# Shaping a helical minibinder for a capsule biosynthesis protein

A surface that mixes hydrophobic and charged side chains poses a chemical problem: a binder must cover the nonpolar parts without stripping water from charges that it cannot pair. The target here, a capsule polysaccharide biosynthesis protein from *Desulfamplus magnetovallimortis*, presents such a site, with leucines and tyrosines beside a glutamate and an arginine.

Target sequence: MSELNNYCHKVLADSPAPHTLFLTEPIYAGQFAAFDNAVTMHQKILEAYAPKGGTIIIKSHPMNFSNEDEVLIEKLSSKYNVIKISSKFTRYPVELFKPLIDKCEVISWSYATLSLMYLYGKKVLHGASDSFFEKYLFHDRVTCFKNGNILITAPLKNLSTWNENGPLYLGSYPPSDKKRPKMKLQYHEL

Starting minibinder, 94 residues: SREYLFYLGALYRMFSTEVDHFDEFLDNTPDDDDAFEEVIDRFKDVLEDIRDAVEDVDDDDDDDDAREFKKFLLDEIDDTLEDLRDLRKRLRRR

This is the structural model for those sequences.
Amino acid sequence: MSELNNYCHKVLADSPAPHTLFLTEPIYAGQFAAFDNAVTMHQKILEAYAPKGGTIIIKSHPMNFSNEDEVLIEKLSSKYNVIKISSKFTRYPVELFKPLIDKCEVISWSYATLSLMYLYGKKVLHGASDSFFEKYLFHDRVTCFKNGNILITAPLKNLSTWNENGPLYLGSYPPSDKKRPKMKLQYHEL
Amino acid sequence: SREYLFYLGALYRMFSTEVDHFDEFLDNTPDDDDAFEEVIDRFKDVLEDIRDAVEDVDDDDDDDDAREFKKFLLDEIDDTLEDLRDLRKRLRRR
């Protein structure tokens, strides 16, 4: 059994259920928003959707060289048990964290969300509308996140659940359903 | 359709980015070959599904830009599938 799998099982065993796996984005470090906005937008999504009194497991983006995640953890600690993934495993791709993927509710804005949906059929909560991103992100940086909303919502079973002002619940993307209805989609640049 | 083709292109680009992350990660740290191999196999399956969907998009003889993008996208997906085969070989040599 791998060292990563043993670590994941220990995190789950040593912390109270229910468990939420949250994949943070380097919003301040990536120059998408001011520091306070970067922290606040993550905090608001978690406080809205993570079960109170449970555990939030934070996997930081490997390129997040700021302390925005540490400040987020501090703000969440009064309401949640908060665990940050060990620095030993920070650079491990999330797709390898199978025991956490299996047991946790997953919240993410990243393209890793699409990997979990497509590779594993995982139901992932995105949580952020276009207007949510417009509220917190710099105007000239928001387009890539709005384009991400298009990609994440395109699994067609879940288009009717799109709420421009609220959370987005995503269904799994079953490999056997390869066809999609036509829709307007702008090819976005990353 | 043009819209669906562009969606498939954006989806492919997301997966090609994740494959690049795995390529970089394999060079640096991994000691869990079975988990890595499973993820590589699942990426391969998803990319093959995307390729099939791209191939199935009807050609519009009057839309040269879409036809050229379809061909470009099929070539790009094939290149990424080759990168996955190379990743698997590197993993097995370790």

Binder helix 1 runs from target L151 and A154, past Y118, to the target loop carrying R91 and P93. Helix 2 meets target E95 and the stretch from Y118 to Y120. Each variant is made from, and compared with, the best design so far, called the template. All structures and binding changes are computational predictions, not observations.

## 1. F25M and D31E

Combining F25M in helix 1 with D31E in the following loop is predicted to be strongly deleterious. In the template, F25 rests against target R91 and P93, while D31 lies near the like charge of target E3. The variant cannot be placed reliably on the target. Loss of the aromatic ring is a plausible cause, but the effects of the two mutations cannot be separated.

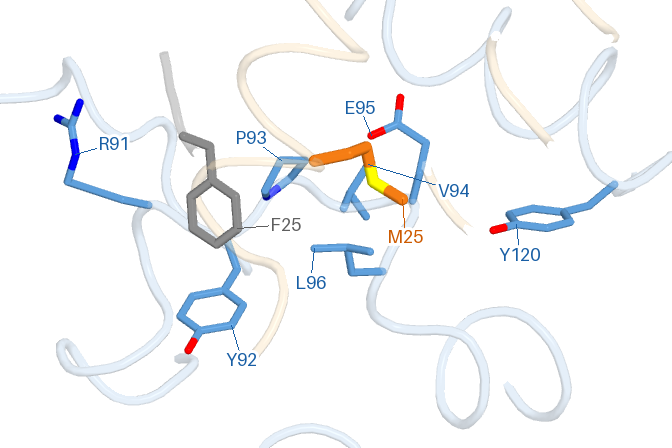
F25M is laid onto the template's pose near target R91, P93 and L96, with the old side chain gray, the new one orange and target residues blue. Only one of the repeated predictions is pictured each time, with dashes for its possible hydrogen bonds; the text follows the consensus of the predictions, so the two can differ.

## 2. L11F

The helix 1 mutation L11F ranks lower than the template. Leucine contacts target Y118, and phenylalanine reaches target L114 as well. However, the binder shifts, and its D32 loses a hydrogen bond to target S2. The larger ring may fit only by displacing the rest of the interface.

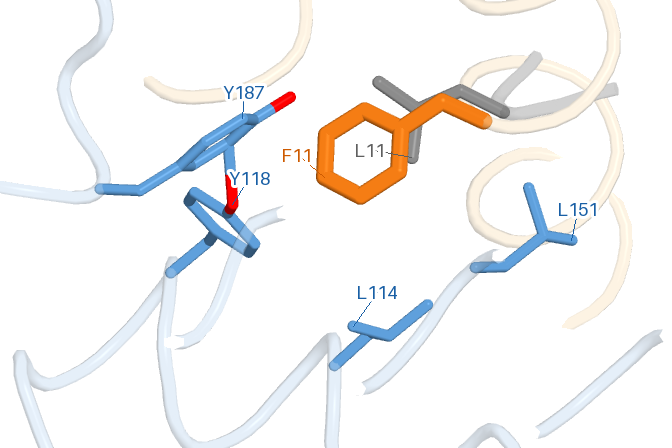
L11F is shown with target L114, Y118 and L151.

## 3. V39K

V39K, in helix 2, is predicted to weaken binding greatly. Valine sits against target E95, so lysine might seem to offer a salt bridge, yet no dependable binding arrangement emerges. Opposite charges need suitable geometry to pair, and this position may lack room for a long, solvated side chain.

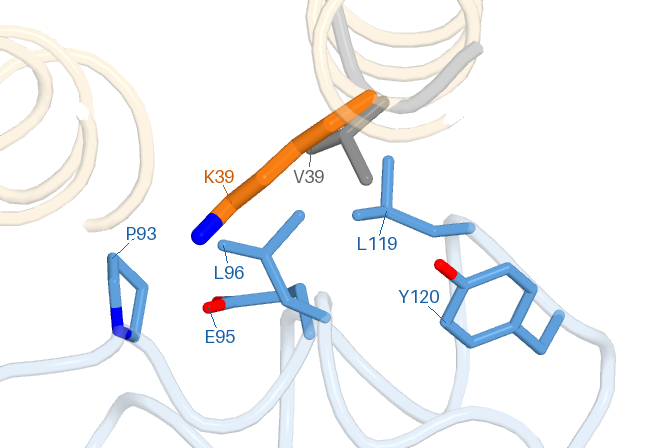
V39K is overlaid on the template's pose beside target E95, L96 and L119.

## 4. V46I

With V46I in helix 2, the variant comes out behind in the prediction. Valine contacts target Y118, whereas isoleucine leans on target L119. Binder M14 and F43 gain contacts, but L11 separates from target Y118, and F22 from target E95 and L96. A single extra carbon appears to disturb packing along the neighboring helix.

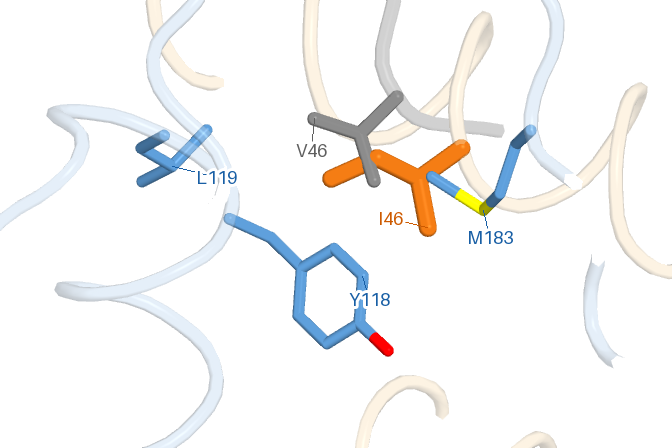
V46I is shown with target Y118, L119 and M183.

## 5. F25W

F25W in helix 1 is predicted to diminish binding sharply. Phenylalanine lies against target R91 and P93, but with tryptophan the binder has no well-defined placement. Aromatic character alone is evidently insufficient, and the larger indole may fit poorly against this loop.

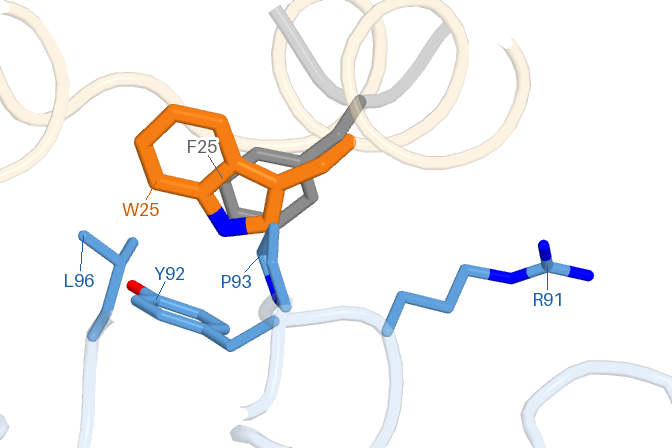
F25W is shown with target R91, Y92, P93 and L96.

## 6. R42E

The charge reversal R42E in helix 2 ranks far lower. Arginine donates a hydrogen bond to the backbone of target L119 and lies along L119 and Y120. Glutamate is shorter and cannot donate that bond, which may explain why the variant finds no convincing position on the target.

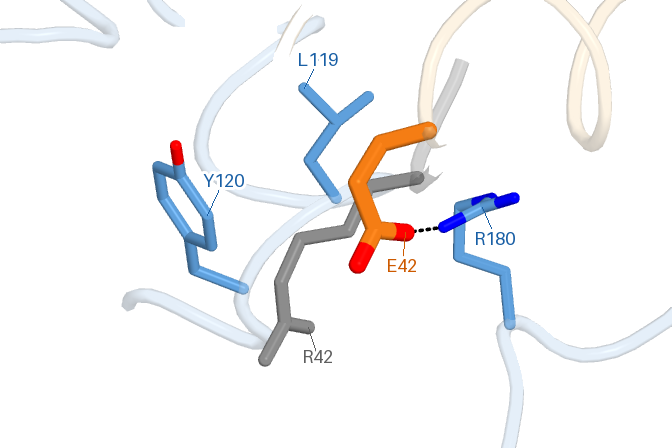
R42E is shown with target L119, Y120 and R180.

## 7. V46T

V46T in helix 2 is predicted to be strongly deleterious. Threonine resembles valine in shape but replaces a methyl group with a hydroxyl. Where valine packs against target Y118, threonine only grazes Y118 and L119. Binder F43 gains contact with target E95, while F22 again leaves target E95 and L96. Together with V46I, this suggests that both size and hydrophobicity matter here.

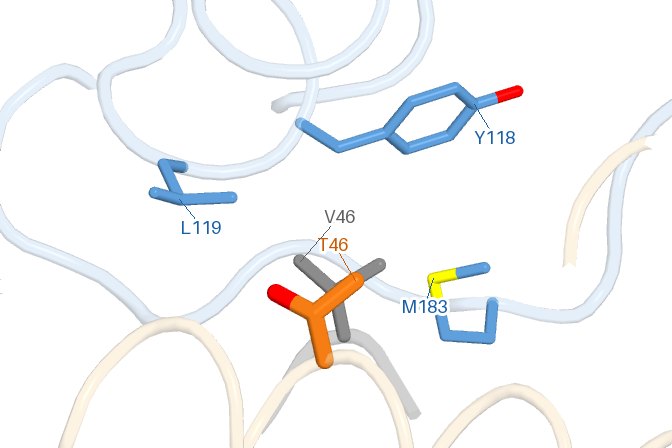
V46T is shown with target Y118, L119 and M183.

## 8. F43Y and D49E

Together, the helix 2 mutations F43Y and D49E are predicted to weaken binding. Tyrosine keeps phenylalanine's contact with target L119, reaches target S115 and hydrogen-bonds to target E95. Binder D49 has no steady partner, and E49 merely brushes target P175. The binder shifts, and its F22 once more loses target E95 and L96. The new hydrogen bond may not repay that lost packing, although neither mutation is tested alone.

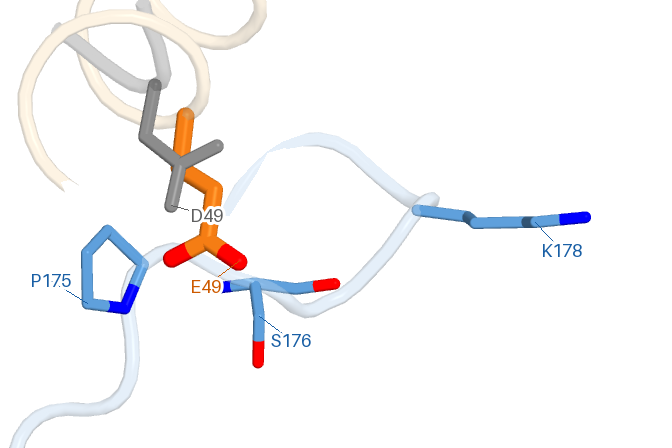
D49E is shown with target P175, S176 and K178.

## 9. Y7L and N28E

Together, the helix 1 mutations Y7L and N28E are predicted to strengthen binding. Binder Y7 touches target L151, A154 and L185, and the smaller leucine retains A154. Binder N28 has no steady contact, whereas E28 forms a salt bridge with target R91. That charge pair is an attractive explanation, but leucine could also contribute. Both mutations are carried forward into the new template.

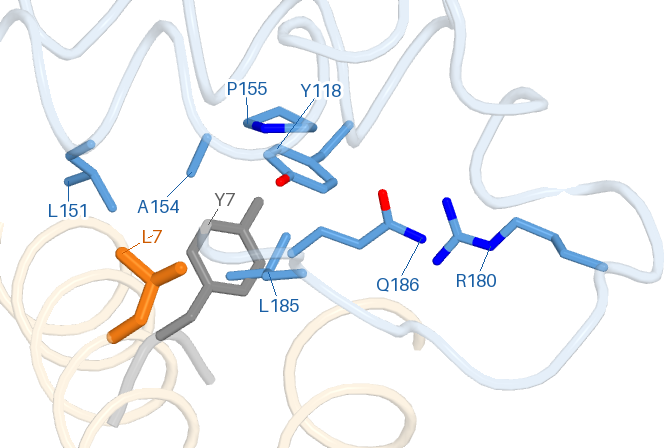
Y7L is shown with target L151, A154 and L185.

## 10. D45N

D45N in helix 2 comes out ahead in the prediction. Aspartate only skims target S176 and R180. Asparagine settles against S176 and hydrogen-bonds to its backbone, and the backbone of binder R42 gains a bond to the same serine. Unlike a carboxylate, an amide can donate hydrogen bonds and is less costly to remove from water, which probably suits this spot. D45N joins the template.

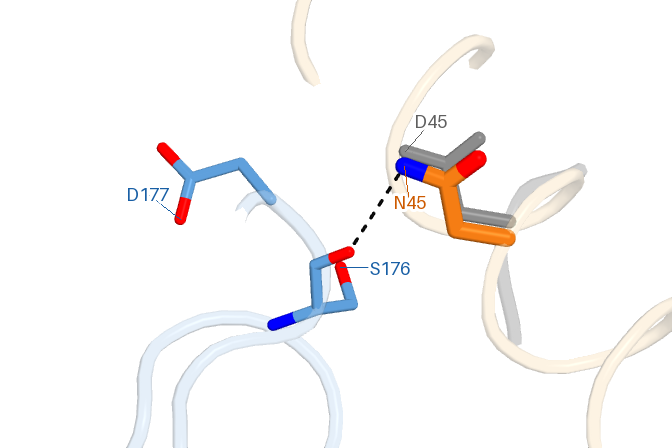
D45N is shown with target S176 and D177.

## 11. S1W and R42Y

Pairing S1W at the amino terminus with R42Y in helix 2 is predicted to diminish binding greatly. Binder S1 scarcely reaches target L190. R42, besides engaging target L119 and Y120, forms a salt bridge with target D177 in this template. The variant's placement is too uncertain to assign contacts. Losing arginine is the likelier cause, given R42E, but an effect of S1W cannot be excluded.

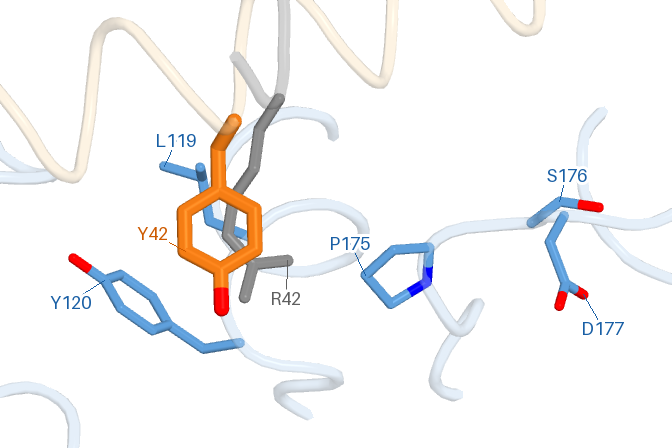
R42Y is shown with target L119, Y120, S176 and D177.

## 12. T29Y

T29Y, in the loop after helix 1, is predicted to be beneficial. Threonine makes no lasting contact, while tyrosine lies against target Y92 and L96. Elsewhere, binder V46 gains target L119, although L7 loses a contact with target L185 and the R42 backbone loses its bond to target S176. Covering more nonpolar surface with the ring plausibly outweighs these losses. This variant becomes the template.

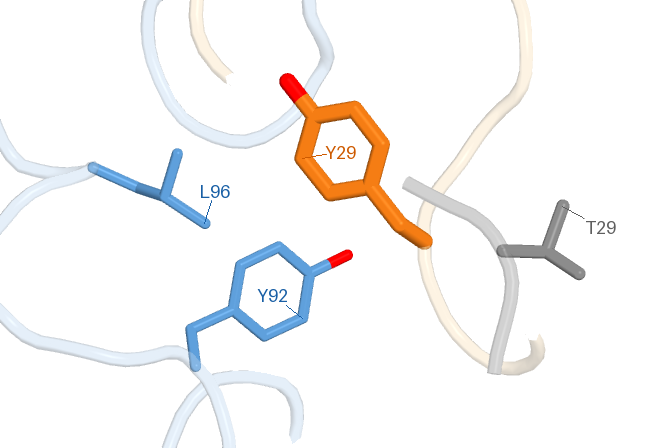
T29Y is shown with target Y92 and L96.

## 13. H21Y and D32E

The variant with H21Y in helix 1 and D32E in the loop ranks far lower. Tyrosine preserves histidine's contact with target P93 and adds a hydrogen bond to the backbone of target R91. Binder D32 now only grazes target S2, whereas E32 rests on target Y92, which loses its contact with binder P30. The loop packing may be disturbed, but the contacts do not readily explain so large a decline.

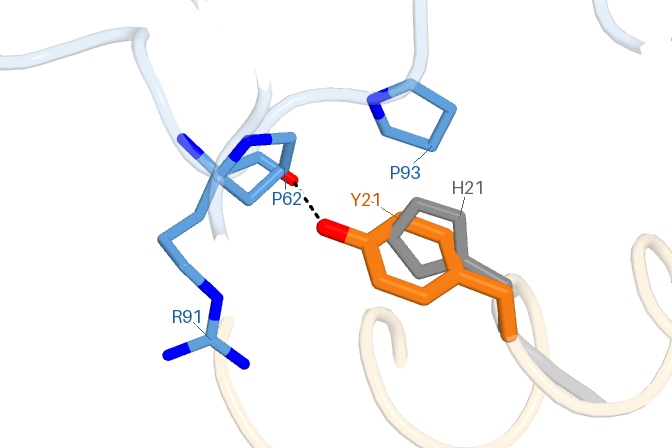
H21Y is shown with target P62, R91 and P93.

## 14. F15M and D32E

F15M in helix 1, combined with D32E, comes out far behind in the prediction. Phenylalanine spans target S115, Y118 and L119, while methionine meets L114 and Y118. Binder E32 hydrogen-bonds to target S2 and the L4 backbone, and binder Y4 and L7 gain contacts. However, F25 loses target Y92 and L96, and Y29 also loses L96. The gains seem to be poor compensation for this aromatic packing.

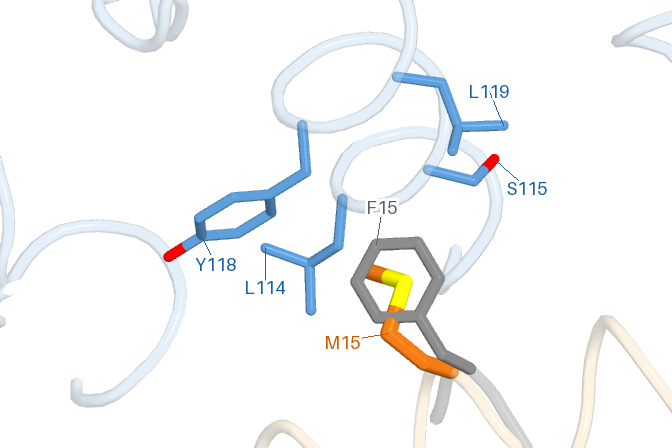
F15M is shown with target L114, S115, Y118 and L119.

## 15. D32E

On its own, the loop mutation D32E is predicted to weaken binding. Aspartate hardly reaches target S2, but the longer glutamate hydrogen-bonds to it and to the backbone of target L4, and touches target Y92. The binder shifts, separating its Y29 from target L96 and its P30 from target Y92, which may account for the penalty. The decline is smaller than in either double mutant, suggesting that H21Y and F15M each add a cost, at least alongside E32.

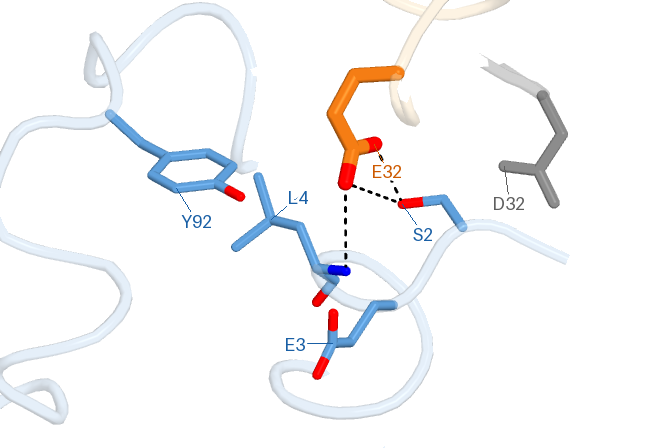
D32E is shown with the old binder laid onto the new pose, near target S2, E3, L4 and Y92.

## 16. E18R

E18R in helix 1 is predicted to be neutral. Glutamate lies against the like-charged target E95, whereas arginine forms a salt bridge with it and touches target A112. Binder D31 also gains contact with target S2. The cost of desolvating and ordering arginine may cancel the attraction. The template keeps E18.

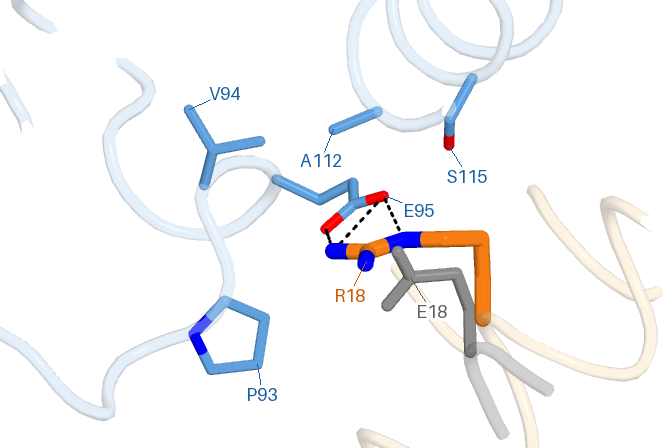
E18R is shown with target E95, A112 and S115.

## The final design

The best design is variant 12, which carries Y7L, N28E, T29Y and D45N. It ranks far higher than the starting design, and its interface is predicted with confidence.

Final sequence: SREYLFLLGALYRMFSTEVDHFDEFLDEYPDDDDAFEEVIDRFKNVLEDIRDAVEDVDDDDDDDDAREFKKFLLDEIDDTLEDLRDLRKRLRRR

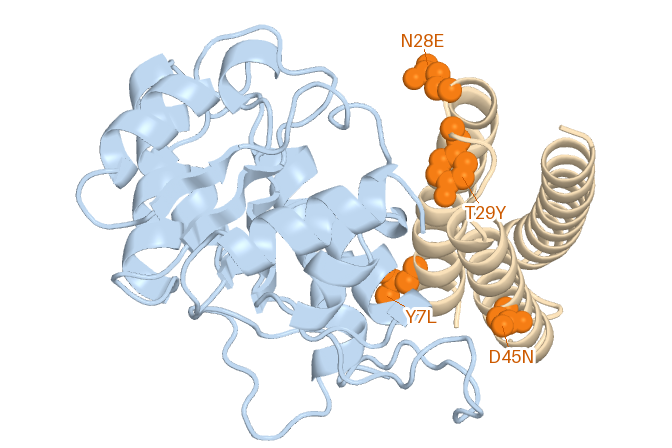
The final complex is shown with the target pale blue, the binder pale orange and side chains that differ from the start as orange spheres.

## What this target wants from a binder

The predictions favor a closely fitted hydrophobic interface. Binder L11, M14, F15, F43 and V46 cover the target helix from Y111 to L119, while binder H21, F22, F25, Y29, P30 and F36 gather around target Y92, P93 and L96. Among the residues tried, the preferences are leucine at binder position 11, phenylalanine at 25, tyrosine at 29 and compact, nonpolar valine at 39 and 46.

The favored polar residues are arginine at 42, bonding to the backbone of target L119, and asparagine at 45, although its bond to target S176 is not a steady feature of the final model. Glutamate at 28, paired with target R91, is favored jointly with leucine at 7. Every improved variant recruits a position that previously made little or no contact.

The predictions disfavor enlarging side chains that already pack well, placing charge or polarity at the two valines, removing R42 and lengthening D32. An added hydrogen bond or salt bridge does not ensure a predicted gain, especially when aromatic packing around target Y92 and L96 is lost in exchange.